# Reading a nanobody interface with a DUF1330 protein, mutation by mutation

The target was a DUF1330 domain-containing protein from Alphaproteobacteria.

Target sequence: MTAHVIVIAKPDPGKAAGAKKYAESVQPLLKAAGVAPKLKGPIVETLAGKSSPATALVLEFPDHAAAKAFFEQEAYQDLIPLRDDSFLHMEIHILGPSA

Starting nanobody sequence: QVQLQESGGGLVQAGGSLRLSCAASGRIPDLFLMGWYRQAPGKEREFVATILDGGITNYADSVKGRFTISRDNAKNTVYLQMNSLKPEDTAVYYCAASDFWLLILASPNEAYYSYWGQGTQVTVSS

Backbone model:
């Protein structure tokens, strides 16, 4: 069963170099896992919500276990401090169905 | 391994027009974000215009209505049509691009660009 991950994010404008380094490090990992974006783009208008996120994407994984394993791998986990330092808002959700 | 090469700069009278081009060469990835920046002598480099691969554009207020950014994805080329030029538009103009789809923003922040050209001089005489 194909799994989808939604990412909604806003880089800290004061940490743009860190956000770029995060993207430079994560995108090859996604490529190595055979993952490409199913949907991506800037968020041009927010109709509801308190955060003003800047970008959204939907990633397609072979299944729920593959999506979890990607974010649990050491290479990704090592980037979490950089991620948390560089983004004002970061949501990463695995969409149903449940594994 | 991506090289960006600007062309089309030169000397022009105030009120005139120039069209800048920037072609990517080498091993060219998908360039999701392309843009133009400029730097006048003694000043910080400033945002001019940006365009996403889907066509969304953003402009600095100082050039809005006078400059038009466009791109030809088949040629991996971005253009800047500059009309109604003023002496304050005098600067070195830099092409910039990024191949990140994780950060697809219409942001003026130059830190999001991975590749930069060497620049082309635009001089507007009064």
């Amino acid at each position: 069963m194909t799994a989808h991950v939604i990412v909604i994010a806003k880089p800290d404008p004061g940490k743009a170099a860190g956000a770029k380094k995060y993207a430079e490090s994560v995108q090859p990992l996604l490529k190595a896992a055979g993952v490409a974006p199913k949907l991506k783009g800037p968020i041009v208008e927010t109709l509801a919500g308190k955060s003003s996120p800047a970008t959204a994407l939907v990633l397609e994984f072979p299944d729920h276990a593959a999506a979890k394993a990607f974010f649990e791998q050491e290479a990704y986990q090592d980037l979490i401090p950089l991620r948390d330092d560089s983004f004002l808002h970061m949501e990463i959700h695995i969409l149903g169905p449940s594994a | 391994q991506v090289q960006l090469q600007e062309s089309g700069g030169g000397l022009v009278q105030a009120g005139g027009s120039l069209r800048l081009s920037c072609a990517a060469s080498g091993r060219i990835p998908d360039l999701f974000l392309m843009g133009w920046y400029r730097q006048a002598p003694g000043k910080e480099r400033e945002f001019v215009a940006t365009i996403l691969d889907g066509g969304i554009t953003n402009y600095a207020d100082s050039v809005k209505g006078r400059f038009t950014i466009s791109r030809d994805n088949a040629k991996n080329t971005v253009y800047l049509q500059m009309n109604s030029l003023k002496p304050e538009d005098t600067a070195v103009y830099y092409c910039a691009a990024s191949d990140f789809w994780l950060l697809i923003l219409a942001s003026p922040n130059e830190a999001y660009y991975s590749y930069w050209g060497q620049g082309t001089q635009v001089t507007v005489s009064s």

Every structure and every change in binding described here was predicted by computation, and none was measured.

## CDR3 and the target's helical face

The first design put glutamine in place of Phe100 in the binder's CDR3 loop (numbered sequentially along the chain), and it was a poorer predicted binder than the starting sequence. The phenylalanine had rested against Lys20, Ala23 and Glu24 on a helical stretch of the target, whereas glutamine only grazed Glu24 and Gln27. The binder shifted, and its Leu103 lost contact with target Ala19, Ala23 and Phe87. Lysine and glutamate have nonpolar stems beneath their charged tips, and a polar amide probably covered these less well.

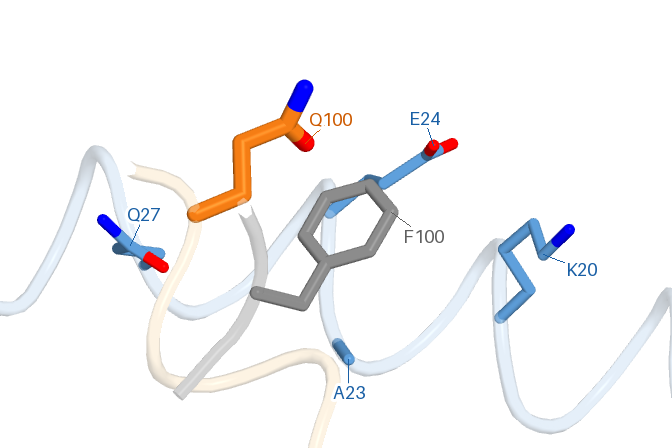
Glutamine (orange) in place of binder Phe100 (gray), with target Lys20, Ala23, Glu24 and Gln27 in blue. Here and below, any dashes link polar atoms that lie close in one sampled model; the description keeps to bonds found in a majority of the models.

Serine in place of Phe32 in CDR1, together with glutamate in place of Leu102 in CDR3, was predicted to diminish binding. Phe32 had leaned on target Lys40, which serine scarcely reached. Leu102 had nestled among target Ala23, Val26, Gln27 and Leu57, and glutamate retained only Leu57. Burying a charge in such nonpolar surroundings is usually costly, but either mutation could have contributed.

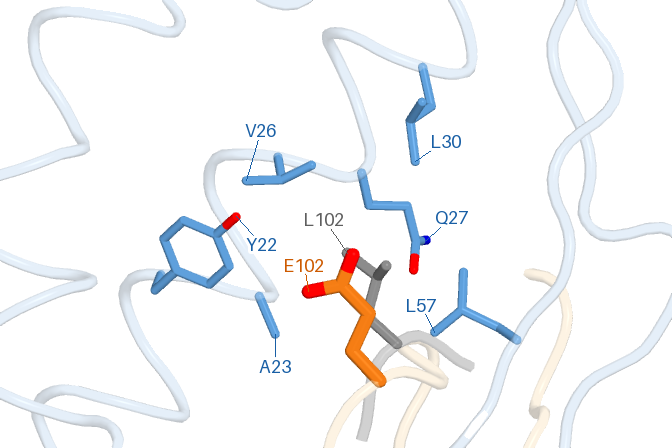
Glutamate in place of binder Leu102, with target Tyr22, Ala23, Val26, Gln27, Leu30 and Leu57.

## The flanks of the site, near target Pro42 and Lys20

With aspartate in place of Leu105 in CDR3, predicted binding was essentially unchanged, and the starting sequence remained the parent sequence, the one on which each new design was built. Leucine had contacted target Pro11 and Ala54, while aspartate merely brushed Pro42 and Ala54. New contacts from binder Phe100 to target Gln27 and from binder Ile104 to target Pro42 may have made up the difference.

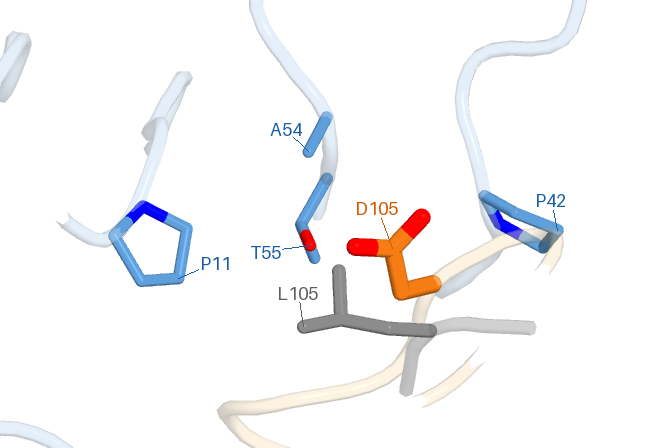
Aspartate in place of binder Leu105, with target Pro11, Pro42, Ala54 and Thr55.

The design with tryptophan in place of Ser114, late in CDR3, came out behind in the prediction. Serine had sat just within reach of target Lys20 and Glu24, and the large indole ring lay against both. Elsewhere, however, binder Leu52 and Ile56 came away from target Pro42, and binder Leu102 from target Leu57. The local gain seemed to have been paid for across the rest of the interface.

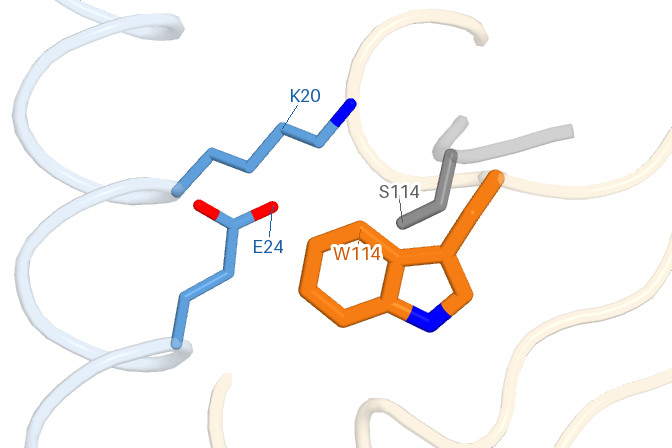
Tryptophan in place of binder Ser114, with target Lys20 and Glu24.

Tryptophan in place of Leu52 in CDR2 came out level with the parent sequence in the prediction and was not kept. Despite its size, it touched target Pro42 more lightly than leucine had. Binder Ile104 picked up Pro42 and binder Asn109 reached target Ala16, while binder Ile56 and Leu102 lost target Pro42 and Leu57, respectively. These gains and losses may have cancelled.

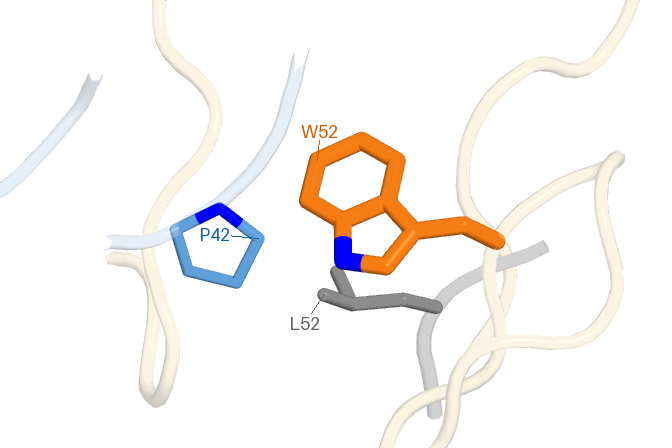
Tryptophan in place of binder Leu52, with target Pro42.

Valine in place of Ile104 in CDR3 made little difference to predicted binding, so isoleucine stayed. Isoleucine had rested on Lys40 in a target strand. The shorter valine lay against the neighboring Gly41 and Pro42 and formed a backbone hydrogen bond with target Thr55. Both side chains are branched and nonpolar, which plausibly let one stand in for the other.

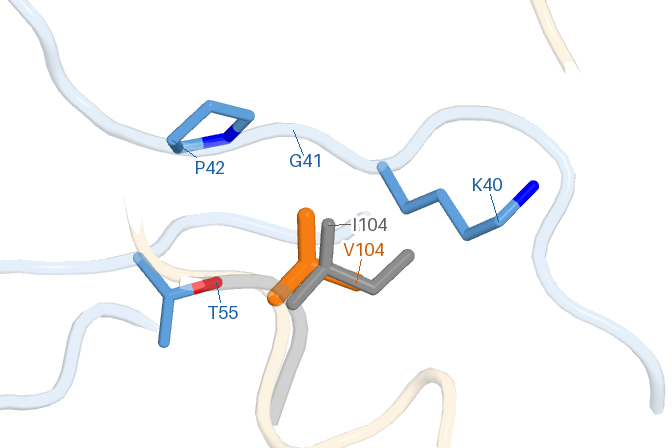
Valine in place of binder Ile104, with target Lys40, Gly41, Pro42 and Thr55.

## The helical surface around target Ala23

The design carrying asparagine in place of Phe100 was expected to be a weaker binder. It could not be placed reliably on the target, so there were no new contacts to compare with those of phenylalanine on target Lys20, Ala23 and Glu24. Taken with the glutamine result, it suggested that polar amides were a poor match for this patch.

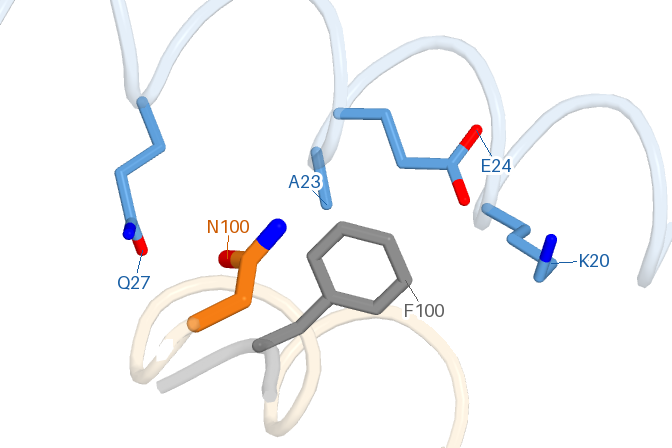
Asparagine in place of binder Phe100, with target Lys20, Ala23, Glu24 and Gln27.

Glutamine in place of Leu102 gave a poorer predicted binder. The modelled complex was too uncertain to show what became of leucine's contacts with target Ala23, Val26, Gln27 and Leu57. Because this mutation came alone, it offered cleaner evidence than the earlier glutamate that this largely nonpolar spot disfavored a polar side chain, even an uncharged one.

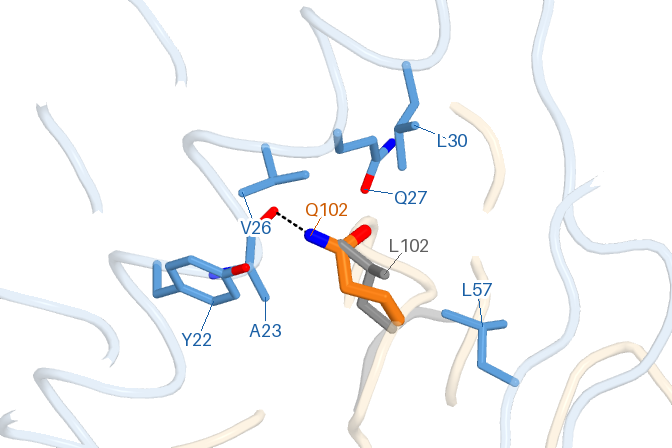
Glutamine in place of binder Leu102, with target Tyr22, Ala23, Val26, Gln27, Leu30 and Leu57.

Leucine in place of Phe100 was predicted to boost binding greatly, and this design became the parent sequence. Leucine covered target Lys20, Ala23 and Glu24 just as phenylalanine had, while binder Ile104 took over from Ile56 against target Pro42. The contacts alone did not explain so large a gain. One possibility was that leucine kept the nonpolar character that both amides lacked while fitting the helix more comfortably than a flat, rigid ring.

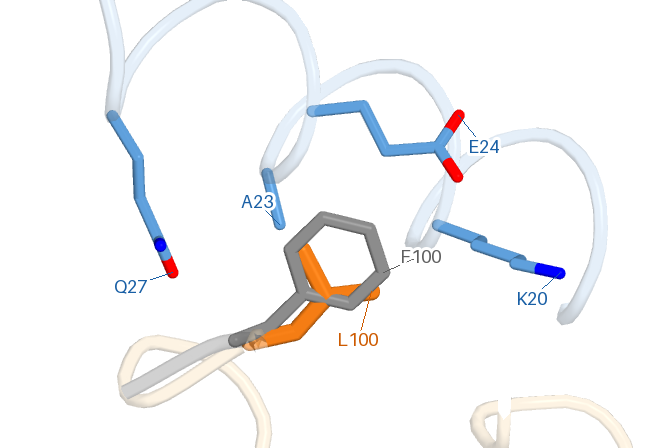
Leucine in place of binder Phe100, with target Lys20, Ala23, Glu24 and Gln27.

## CDR1 and the second half of CDR3

Methionine in place of Phe32, combined with aspartate in place of Tyr112 in CDR3, came out far behind the new parent sequence in the prediction. Methionine gave up the contact with target Lys40 and found no lasting substitute. Tyr112 had lain on target Pro11 and Ala16, whereas aspartate formed a salt bridge with target Lys20. The binder moved, its Leu100 leaving target Lys20 and Ala23 and its Leu103 leaving target Pro11. The salt bridge and other new contacts apparently could not compensate, though the effects of the two mutations could not be separated.

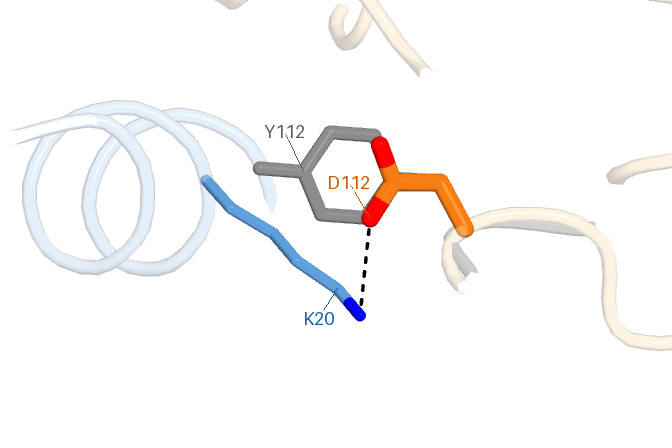
Aspartate in place of binder Tyr112, with target Lys20 and the previous binder overlaid on the new pose.

With leucine in place of Ala106 in CDR3, the design was a better predicted binder, and the mutation was carried forward alongside Leu100. Alanine had only skimmed target Pro42, Ile43 and Val44, where a strand gives way to a loop. Leucine settled onto Pro42 and Val44, probably because its extra length let it cover nonpolar surface beyond the reach of a methyl group. Binder Ile56 also returned to target Pro42, binder Asn109 met target Ala16, and binder Ala111 gained a backbone hydrogen bond with target Lys20.

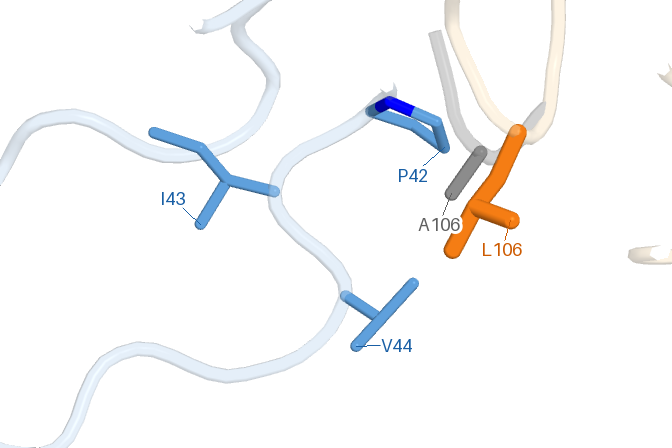
Leucine in place of binder Ala106, with target Pro42, Ile43 and Val44.

Tryptophan in place of Tyr112 and aspartate in place of Tyr113 were together predicted to diminish binding sharply. Tyr112 had covered target Pro11 and Ala16, and Tyr113 had lightly touched target Lys20, but neither replacement held a consistent contact. The binder changed position: its Leu106 reached target Ala23, its Leu100 lost Ala23 and Glu24, and its Leu102 lost Leu57. This design alone could not show which mutation drove the rearrangement.

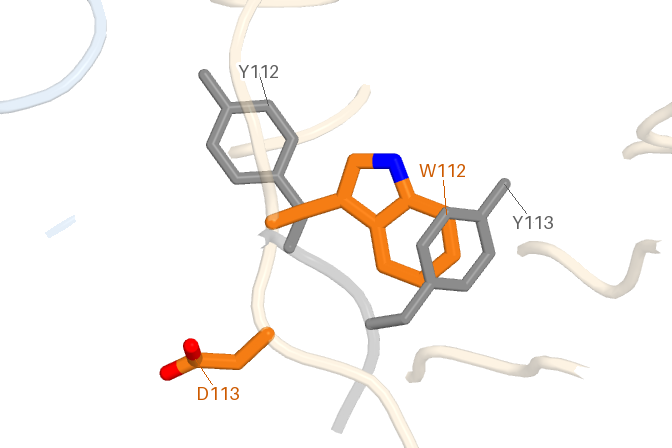
Tryptophan and aspartate in place of binder Tyr112 and Tyr113, with the previous binder overlaid on the new pose and no target residue near enough to draw.

## The center of the interface and its borders

A design with asparagine in place of Trp101 and tyrosine in place of Leu103, both in CDR3, was expected to be a much weaker binder. Tryptophan had spanned target Gln27, Leu30, Pro37, Lys40, Leu57 and Leu59, bridging helix and strands. Asparagine kept the backbone hydrogen bond with Gln27, touched Pro37 and hydrogen-bonded to Lys40, but no longer reached the target's leucines. Leu103 had fitted against target Pro11, Ala19, Ala23 and Phe87, whereas tyrosine met Val7, Tyr22, Leu57 and Phe87 and made a backbone hydrogen bond with Thr55. Losing the broad indole surface and accommodating a bulkier neighbor were both plausible costs, and neither was tested separately.

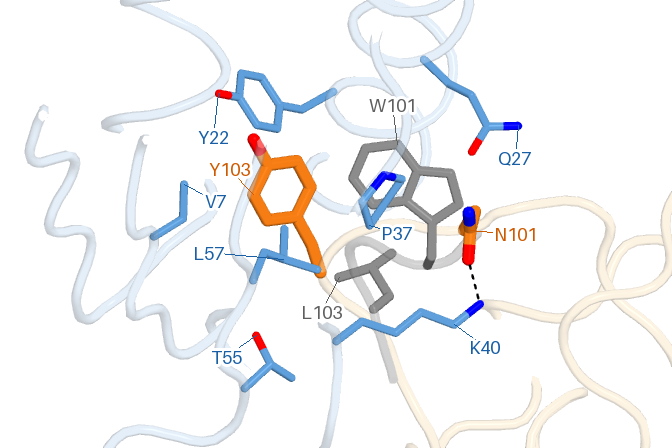
Asparagine and tyrosine in place of binder Trp101 and Leu103, with target Val7, Tyr22, Gln27, Pro37, Lys40, Thr55 and Leu57.

Aspartate in place of Tyr113, this time alone, produced a far poorer predicted binder. The faint contact with target Lys20 disappeared and the binder shifted, with its Leu52, Leu102 and Leu103 losing target Pro42, Leu57 and Pro11, respectively. This mutation was thus sufficient for a large predicted loss without any change at position 112. Tyrosine's own slight contact hardly accounted for that, so it may have helped to hold CDR3 in shape, or the added charge may have disturbed the loop.

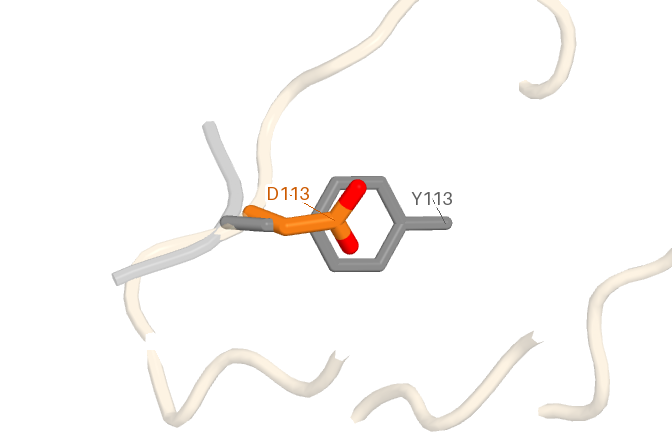
Aspartate in place of binder Tyr113, with the previous binder overlaid on the new pose and no target residue near enough to draw.

Valine in place of Phe32, paired with leucine in place of Ile104, came out ahead in the prediction, and both joined the parent sequence. Valine preserved the contact with target Lys40. By this stage Ile104 lay along target Lys40, Gly41 and Pro42 and had a backbone hydrogen bond with Thr55, and leucine retained all of this except Pro42. Binder Leu105 additionally reached target Pro53. A subtly better fit against the strands was a reasonable guess, but neither mutation could be given the credit alone.

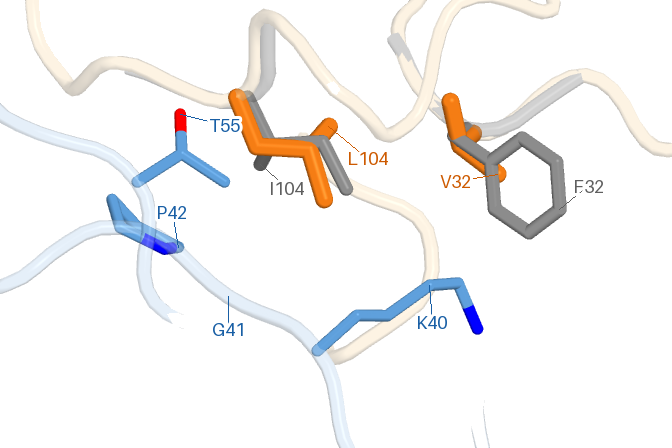
Leucine and valine in place of binder Ile104 and Phe32, with target Lys40, Gly41, Pro42 and Thr55.

Tyrosine in place of Ser114 was predicted to diminish binding greatly. Where serine had hardly met target Lys20 and Glu24, tyrosine pressed on both and hydrogen-bonded to Glu24. Meanwhile binder Leu52 lost target Pro42, binder Trp101 lost target Leu57, and binder Leu102 lost its backbone hydrogen bond with target Thr55. As with tryptophan here, a large ring at the edge appeared to keep the center from seating fully.

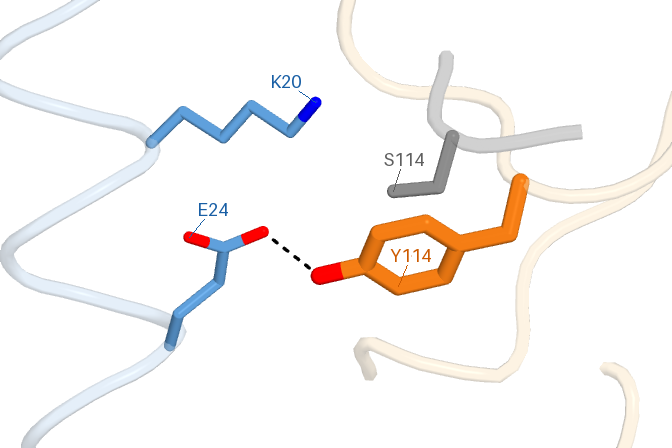
Tyrosine in place of binder Ser114, with target Lys20 and Glu24.

Methionine in place of Leu102 left predicted binding about where it was and was not adopted. It kept leucine's contacts with target Ala23, Val26 and Gln27, including the backbone hydrogen bond with Gln27, and exchanged target Leu57 for Tyr22. The backbone bond with target Thr55 was lost, as was the contact of binder Val32 with target Lys40. Unlike glutamine, methionine is nonpolar, which probably explained why it was tolerated.

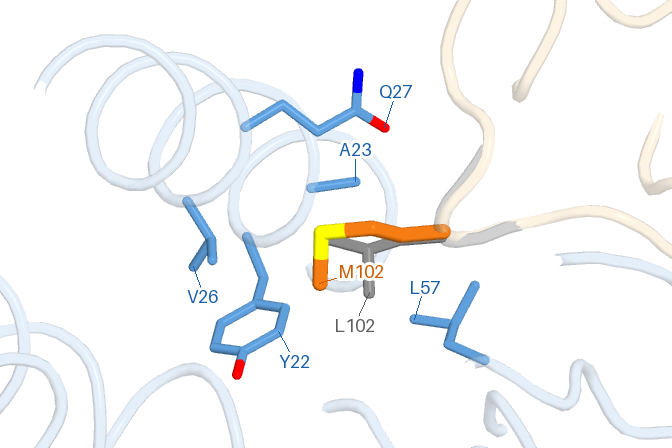
Methionine in place of binder Leu102, with target Tyr22, Ala23, Val26, Gln27 and Leu57.

## The interface as a whole

The best design in the series carried valine in place of Phe32 and leucine in place of each of Phe100, Ile104 and Ala106. It was a far better predicted binder than the starting sequence, and its interface was modelled with confidence.

Final nanobody sequence: QVQLQESGGGLVQAGGSLRLSCAASGRIPDLVLMGWYRQAPGKEREFVATILDGGITNYADSVKGRFTISRDNAKNTVYLQMNSLKPEDTAVYYCAASDLWLLLLLSPNEAYYSYWGQGTQVTVSS

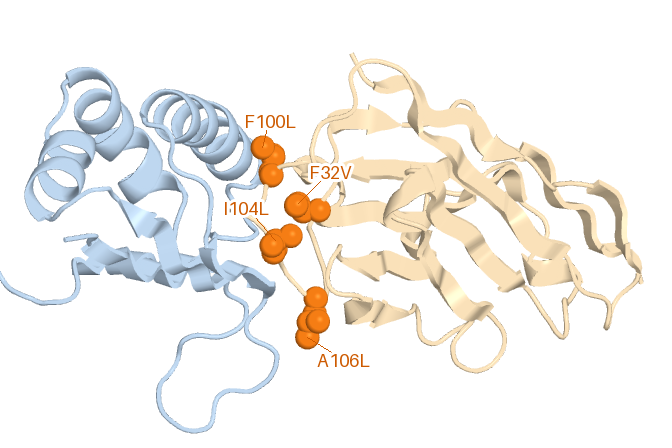
The final complex, with the target in pale blue, the binder in pale orange and the side chains that differ from the start as orange spheres.

Against this target, the predictions favored a run of nonpolar side chains from binder positions 100 to 106. Trp101 bridged the target's helix and strands, with Leu102 against target Val26 and Leu57 and Leu103 against target Ala19 and Phe87. On the helical face, position 100 did best with leucine, well ahead of phenylalanine, and position 106 benefited from a side chain long enough to cover target Pro42 and Val44. Position 102 also accepted methionine, position 104 accommodated several branched nonpolar residues, and position 105 tolerated even aspartate. Backbone hydrogen bonds with target Gln27 and Thr55 accompanied this packing.

Around that core, the favored design set binder Val32 and a salt bridge from Asp53 against target Lys40, binder Leu52 and Ile56 against target Pro42, and binder Tyr112 against target Pro11 and Ala16. The predictions argued against polar side chains at 100 and 102, aspartate in place of Tyr113, and large aromatic rings in place of the small Ser114. Trp101, Leu103 and Tyr112 looked worth keeping, although each was changed only alongside another mutation. Added contacts at the edge were not favored when they came at the expense of packing in the center.